Researcher: The target is a DUF2087 domain-containing protein from a Chloroflexota bacterium: MQRPKGNDVRRASFDGPPDLAPYFRNGRLETIPAKGERRLAVLRHIARLFVEGRDYAEAEVNQMLQRVYGDHATLRRYLVDAGLMRRERNTYRRD

The starting design is a nanobody: EVQLVESGGGLVQPGRSLTLSCAASGFNVNLAPMGWYRQAPGKQRELVAAIDFFATEYADSVKGRFTISRDNAKNSIYLQMNSLRPEDTALYYCALYRDPDADLWDLATAYWGQGTQVTVSS

Structure prediction before any mutation:
């Protein structure tokens, strides 16, 4: 049975702090703030995808981030630069 | 192989609370849209609450009373059910979608648990 064609709009509500809501759409990251405290707050929220103290291979990190943002390599770099994840060789860890 | 195990159902009086749990194996819950669905006798299975990466959704009949949550470390999702009513009586199912863009109403593409019974009665 074919699914009816639809133009339904998703009705999902952002699950985080209201002041971060403008950077997300339909449960996905849409915009990374240019700099400053707002960028750090968004990145902290993204870091919640990772279990604290668990090691991840780079491929795992890429798989997780690409489900939530188109430029996952930039997002990964920002998480490391912000100190929200630590890279050692090919292993990433959320501290 | 994806497996989902629901627990926490039971018989409770109106106005009381229950917490349902769904433990997943064979797939990480943080990579998938998931949800709680329910089916009362003689009714179609309906979405109760859903959780995605950074978003939640609730059926209108449960908003303000039910809360879905995820614990990535335990690879589990939960449904906190407060202020229970007799009309909440149903078999509650956990569902997981491997496709992150899955239509939550396309029930055939979900992996399902066996369900846990919730009965709200005086």
């Amino acid at each position: 049975m074919q699914r009816p064609k639809g133009n339904d709009v998703r009705r999902a509500s952002f699950d985080g702090p209201p002041d971060l809501a403008p950077y997300f759409r339909n449960g996905r990251l849409e915009t990374i703030p240019a700099k400053g405290e707002r960028r750090l707050a968004v990145l902290r929220h993204i870091a919640r995808l990772f279990v604290e103290g668990r090691d991840y291979a780079e491929a795992e990190v890429n798989q997780m981030l690409q489900r939530v943002y188109g430029d996952h390599a930039t997002l990964r770099r920002y998480l490391v630069d912000a100190g929200l994840m630590r890279r050692e060789r090919n292993t990433y860890r959320r501290d | 192989e994806v497996q989902l195990v629901e627990s926490g159902g039971g018989l409770v009086q109106p106005g009381r609370s229950l917490t349902l749990s769904c433990a997943a194996s064979g797939f990480n819950v943080n990579l998938a849209p998931m949800g709680w669905y329910r089916q009362a006798p003689g009714k179609q299975r309906e979405l109760v609450a859903a959780i995605d990466f950074f978003a939640t959704e609730y059926a209108d009949s449960v908003k303000g009373r039910f809360t879905i949550s995820r614990d990535n470390a335990k690879n589990s999702i939960y449904l906190q059910m407060n202020s229970l009513r007799p009309e909440d009586t149903a078999l509650y199912y956990c569902a997981l979608y491997r496709d992150p863009d899955a239509d939550l109403w396309d029930l055939a593409t979900a992996y399902w648990g066996q369900g846990t019974q919730v009965t709200v009665s005086s």

How does it sit on the target?

Modeller: The structures and binding effects here are all computed, and none is an experimental measurement. In the binder's CDR2, Phe54 lies among target Phe14, Phe24, Gly27, His45, Ile46, Leu49 and Val68, while Phe53 rests against target Arg28, Leu49, Arg67 and Val68. The backbones of binder Phe54 and Thr56 hydrogen bond to those of target Asp15 and Ser13, and binder Asp52 forms a salt bridge with target Arg28. CDR1 and CDR3 both reach target Arg67.

Researcher: With that as the template, what does the mutation Phe54Val do?

Modeller: Predicted affinity decreases sharply. The phenyl ring lies in a largely hydrophobic pocket of the target, and with valine the binder cannot be placed reliably. A short, branched side chain probably leaves much of that pocket empty.

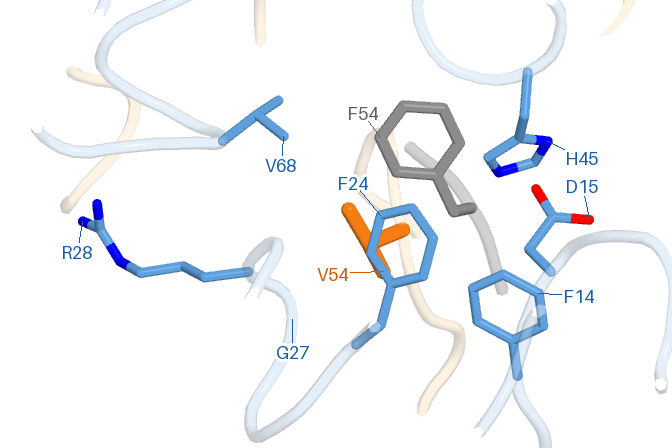
Phe54Val is shown with the old side chain gray, the new one orange and target residues, including Phe14, Phe24 and His45, blue. In every panel, a dashed line is a polar contact in that particular model; the description keeps to bonds found in a majority of the models.

Researcher: What about Asp52Gln with Phe54Met?

Modeller: The pair gives a predicted loss. Gln52 gives up the salt bridge to target Arg28, and Met54 stays in the pocket but loses target Phe14 and Val68. The binder shifts, its Asp101 pairing with target Arg67. The missing charge, the missing ring or both could be responsible.

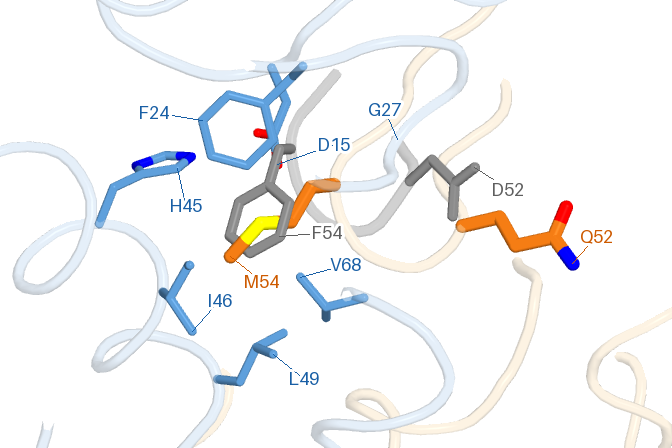
Phe54Met and Asp52Gln appear with target Phe24, His45, Ile46 and Leu49.

Researcher: And Phe53Gln?

Modeller: The predicted effect is negative. The ring's packing against target Leu49, Val68 and the nearby arginines gives way to an uncertain binding mode. A polar amide may be a poor match for those nonpolar surfaces.

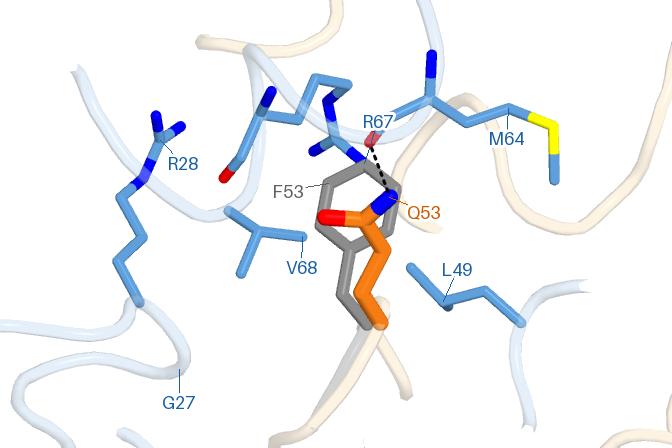
Phe53Gln is drawn beside target Arg28, Leu49, Arg67 and Val68.

Researcher: The next step combines Phe54Leu with Arg98Leu in CDR3. How does it fare?

Modeller: It brings a large predicted loss. Binder Arg98 only grazes target Arg67 in the template, whereas Phe54 is extensively packed. That casts suspicion on removing the ring, but the variant has no dependable structure and this step cannot separate the mutations.

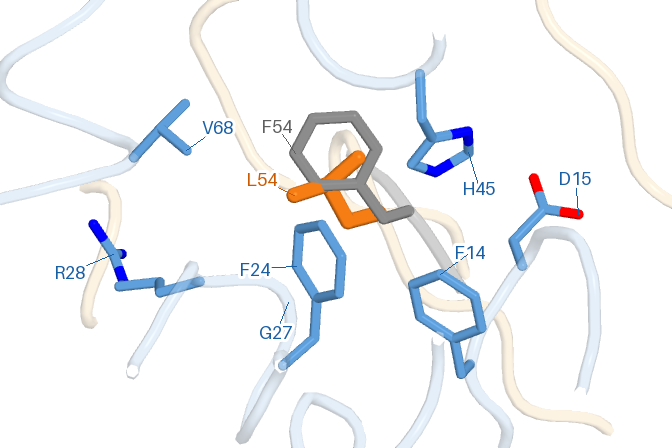
Phe54Leu is shown among target Phe14, Phe24, His45 and Val68.

Researcher: What happens with Phe53Met and, in CDR3, Pro100Tyr?

Modeller: Predicted affinity decreases. Both original residues touch target Arg28 and Arg67, and where their replacements sit is unclear. Methionine is more flexible than phenylalanine, and removing proline frees the backbone, so either might loosen this patch.

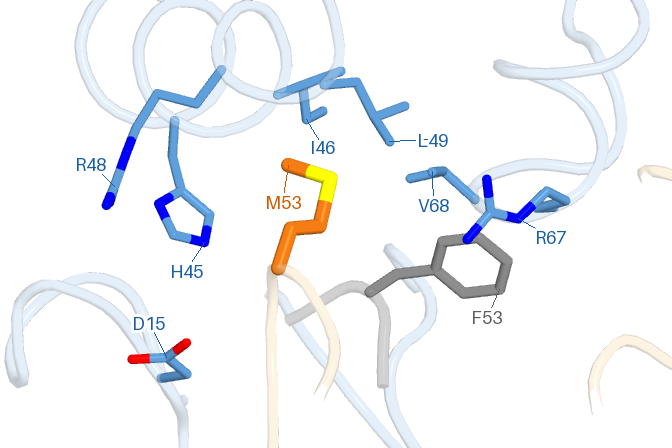
Phe53Met appears with target His45, Leu49, Arg67 and Val68.

Researcher: How about Phe53Gly?

Modeller: Predicted affinity is about the same, so the template stays. Glycine holds no lasting contact and the binder shifts. Its Leu31 and Pro100 stop packing against target Arg67, while its Asp52 gains a salt bridge there and its Thr56 and Ala73 meet target Asp15 and Val51. These contacts may compensate for the ring.

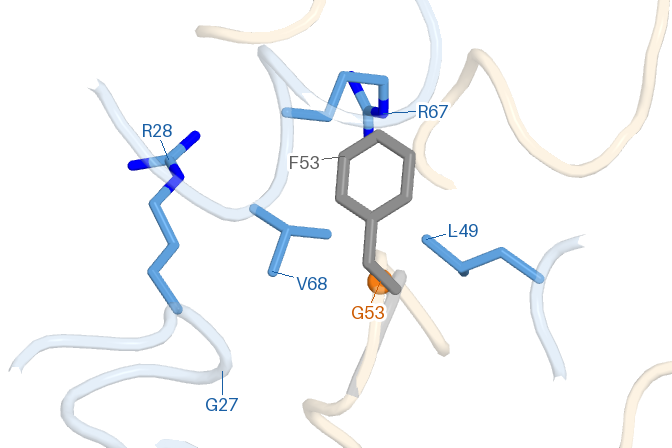
Phe53Gly is drawn with target Arg28, Leu49, Arg67 and Val68.

Researcher: What does Ala55Gln do, further along CDR2?

Modeller: It is computed to be unfavorable. The alanine methyl sits against target Ala12, and glutamine leaves the binder's placement in doubt. With both neighbours hydrogen bonded to the target's backbone, there may be little room for a longer side chain.

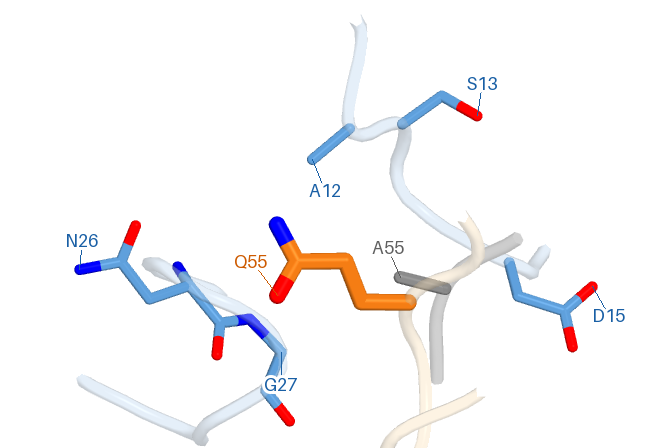
Ala55Gln is shown near target Ala12, Ser13 and Asn26.

Researcher: And Phe54Leu by itself?

Modeller: The predicted effect is strongly negative, so this mutation could account for the earlier loss without Arg98Leu. Again no clear binding mode emerges. Leucine is hydrophobic, but apparently cannot reproduce the fit of a broad, flat ring against target Phe14, Phe24 and His45.

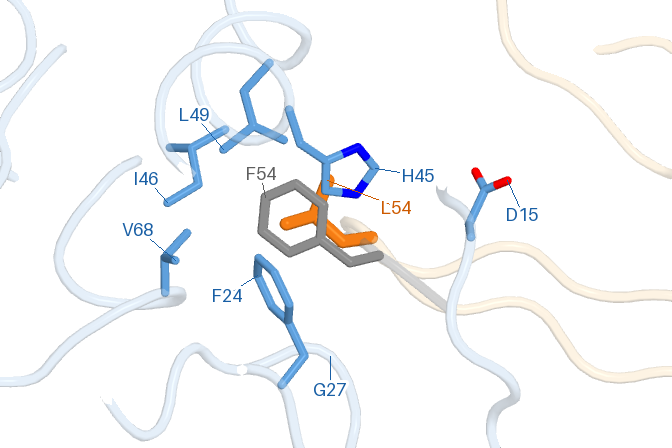
Phe54Leu appears among target Phe24, His45, Ile46 and Leu49.

Researcher: What about Asn30Val in CDR1 together with Pro100Glu?

Modeller: Predicted affinity increases, and this becomes the template. Val30 trades a hydrogen bond to the backbone of target Leu49 for nonpolar contact with that residue. Glu100 loses proline's backbone hydrogen bond to target Arg28 but keeps the packing against target Arg67 and adds a salt bridge to it. Binder Thr56 and Ala73 also gain contacts, while Leu31 loses some packing. Both replacements suit their partners chemically, but neither can be credited alone.

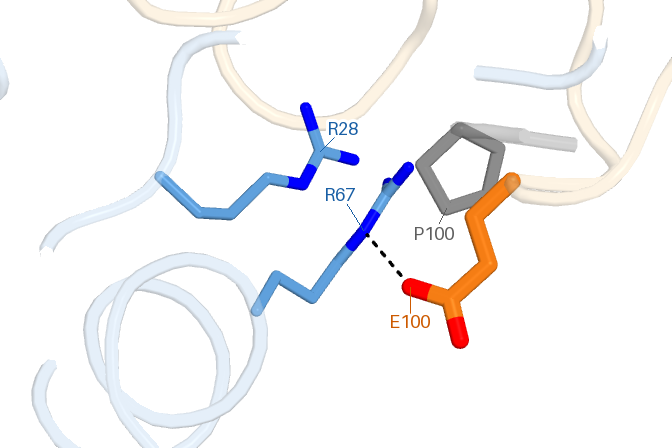
Pro100Glu is drawn with target Arg28 and Arg67.

Researcher: On that template, what does Val30Tyr do?

Modeller: There is little predicted change, and valine stays. Tyrosine also leans on target Leu49, while contacts elsewhere rearrange, including the loss of binder Ala73 against target Val51. The extra bulk seems tolerated without adding anything.

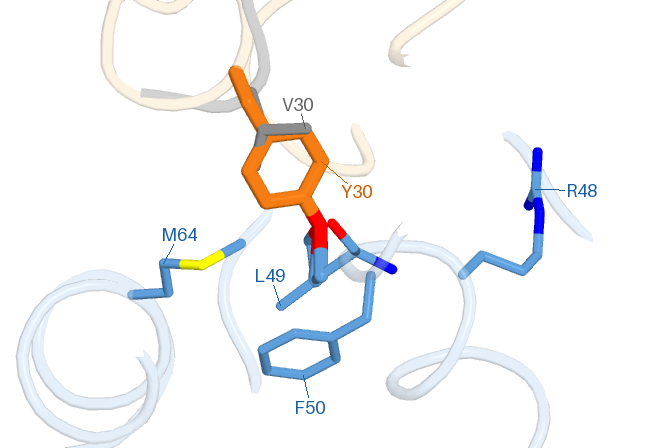
Val30Tyr is shown beside target Arg48, Leu49, Phe50 and Met64.

Researcher: And Asn28Ile, also in CDR1?

Modeller: That is a predicted loss. Asparagine only brushes target Met64 and isoleucine finds no stable partner, so local contacts explain little. The binder does shift, losing contacts that include a hydrogen bond from its framework Asn72 to the backbone of target Arg48, so the cost may be indirect.

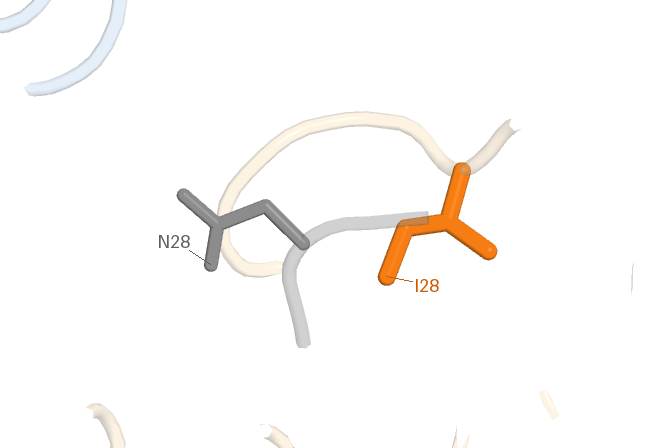
Asn28Ile is shown with the old binder laid onto the new pose and no target residue close enough to draw.

Researcher: How does Phe54Tyr fare?

Modeller: It is computed to be highly unfavorable. Phenylalanine's snug seat in the pocket gives way to a complex that cannot be modelled with confidence. Tyrosine adds only a hydroxyl, which suggests the pocket lacks either the space or a hydrogen bonding partner for it.

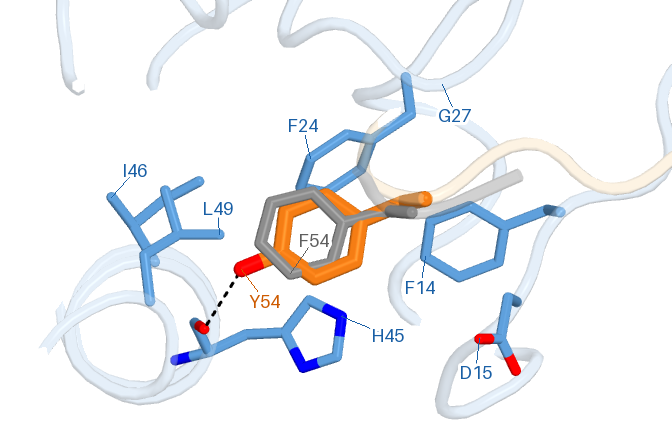
Phe54Tyr appears among target Phe14, Phe24, His45 and Ile46.

Researcher: What about Glu57Tyr in CDR2?

Modeller: The predicted effect is positive, and the mutation joins the template. Glutamate lies against target Arg11 without a salt bridge, whereas tyrosine rests on target Ala12. Binder Ala55 also gains contact with target Asn26. An aromatic face may cover this target loop better than a carboxylate does.

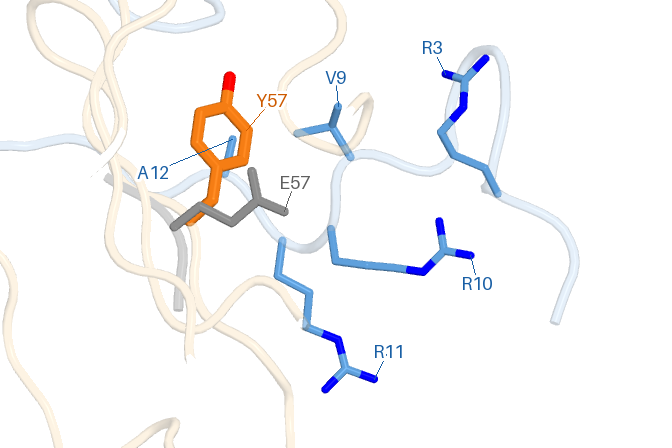
Glu57Tyr is drawn near target Arg10, Arg11 and Ala12.

Researcher: What comes of Asn28Trp with Leu31His in CDR1?

Modeller: Together they decrease predicted affinity. Binder position 28 has no persistent contact before or after. His31 keeps leucine's contact with target Met64 and its backbone hydrogen bond to target Arg67, but loses target Gln63. The binder shifts, drawing its Val30 off target Met64 and its Ala73 off target Val51. Poorer packing is a plausible cause, though either mutation could produce it.

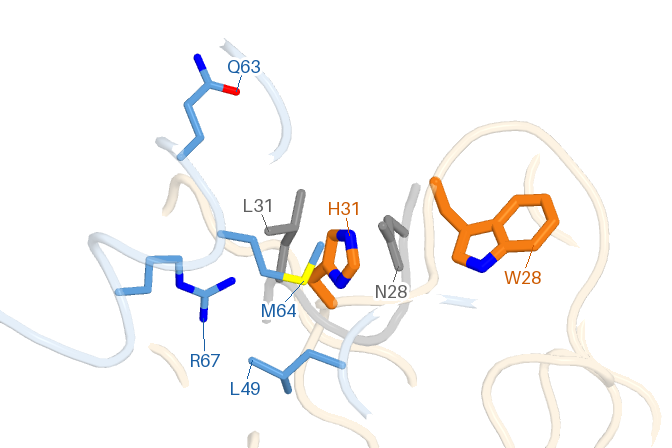
Leu31His and Asn28Trp appear with target Leu49, Gln63, Met64 and Arg67.

Researcher: And Glu100Tyr?

Modeller: The predicted effect is roughly neutral, and glutamate stays. Tyrosine still lies along target Arg67 but forms no salt bridge. The charge pair therefore seems dispensable, perhaps because an aromatic ring is also a reasonable partner for arginine.

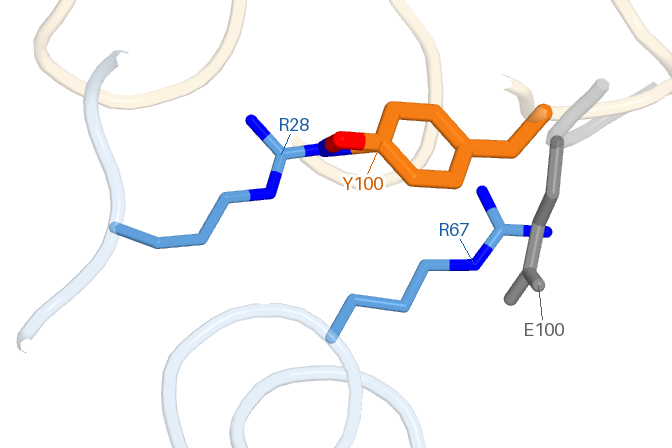
Glu100Tyr is shown with target Arg28 and Arg67.

Researcher: What does Phe53Leu do?

Modeller: It gives a large predicted gain and is carried forward. In this template phenylalanine touches target Arg28, Arg67 and Val68, and leucine keeps those while adding target Leu49. Target Arg67 also gains a salt bridge with binder Asp52 and a hydrogen bond with the backbone of binder Val30. Glycine allows that salt bridge too, so the ring may obstruct it, while compact, nonpolar leucine may make room without sacrificing packing.

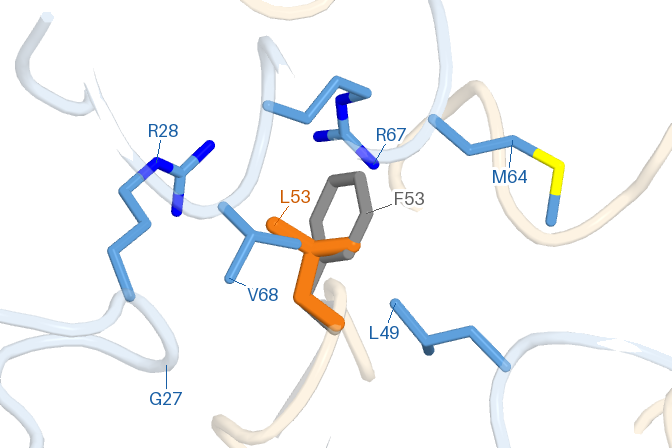
Phe53Leu is drawn among target Arg28, Leu49, Arg67 and Val68.

Researcher: How about Asp103Phe in CDR3?

Modeller: Predicted affinity is essentially unchanged, so the template keeps aspartate. Neither side chain engages the target consistently. Binder Glu100 gains a salt bridge to target Arg28 and loses its packing against target Arg67, apparently an even exchange.

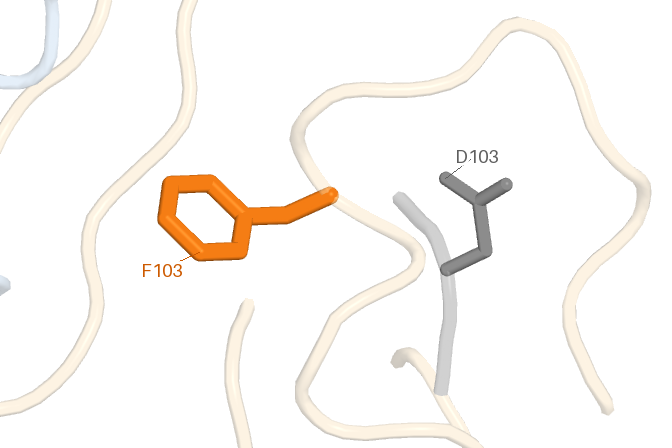
Asp103Phe is shown with the old binder laid onto the new pose and no target residue near enough to draw.

Researcher: Which design ranks highest overall?

Modeller: The one carrying Asn30Val, Phe53Leu, Glu57Tyr and Pro100Glu, which has a confidently modelled interface and a large predicted gain over the start. Its sequence is: EVQLVESGGGLVQPGRSLTLSCAASGFNVVLAPMGWYRQAPGKQRELVAAIDLFATYYADSVKGRFTISRDNAKNSIYLQMNSLRPEDTALYYCALYRDEDADLWDLATAYWGQGTQVTVSS

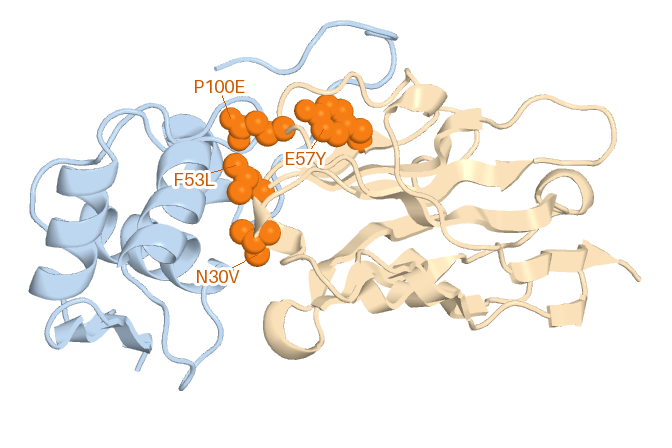
The whole final complex is shown with the target pale blue, the binder pale orange and the side chains that differ from the start as orange spheres.

Researcher: So what does this target want from a binder?

Modeller: The predictions favor an interface built around CDR2. Binder position 54 needs phenylalanine in the pocket formed by target Phe14, Phe24, His45, Ile46 and Leu49, supported by backbone hydrogen bonds to target Ser13, Asp15 and Gly27. Beside it, they favor leucine at 53, a small residue at 55 and tyrosine at 57, with Asp52 bridging target Arg28 and Arg67.

Around that core, valine or tyrosine at binder position 30 covers target Leu49, binder Leu31 meets target Gln63 and Met64, and glutamate or tyrosine at binder position 100 lies against target Arg67. Binder Asn28, which hydrogen bonds to target Glu60 in the final model, is worth keeping.

The predictions argue against aliphatic side chains or an added hydroxyl at binder position 54, glutamine at 53 or 55, and isoleucine at 28. Adding a ring where it finds no partner, as at 103, brings no predicted benefit.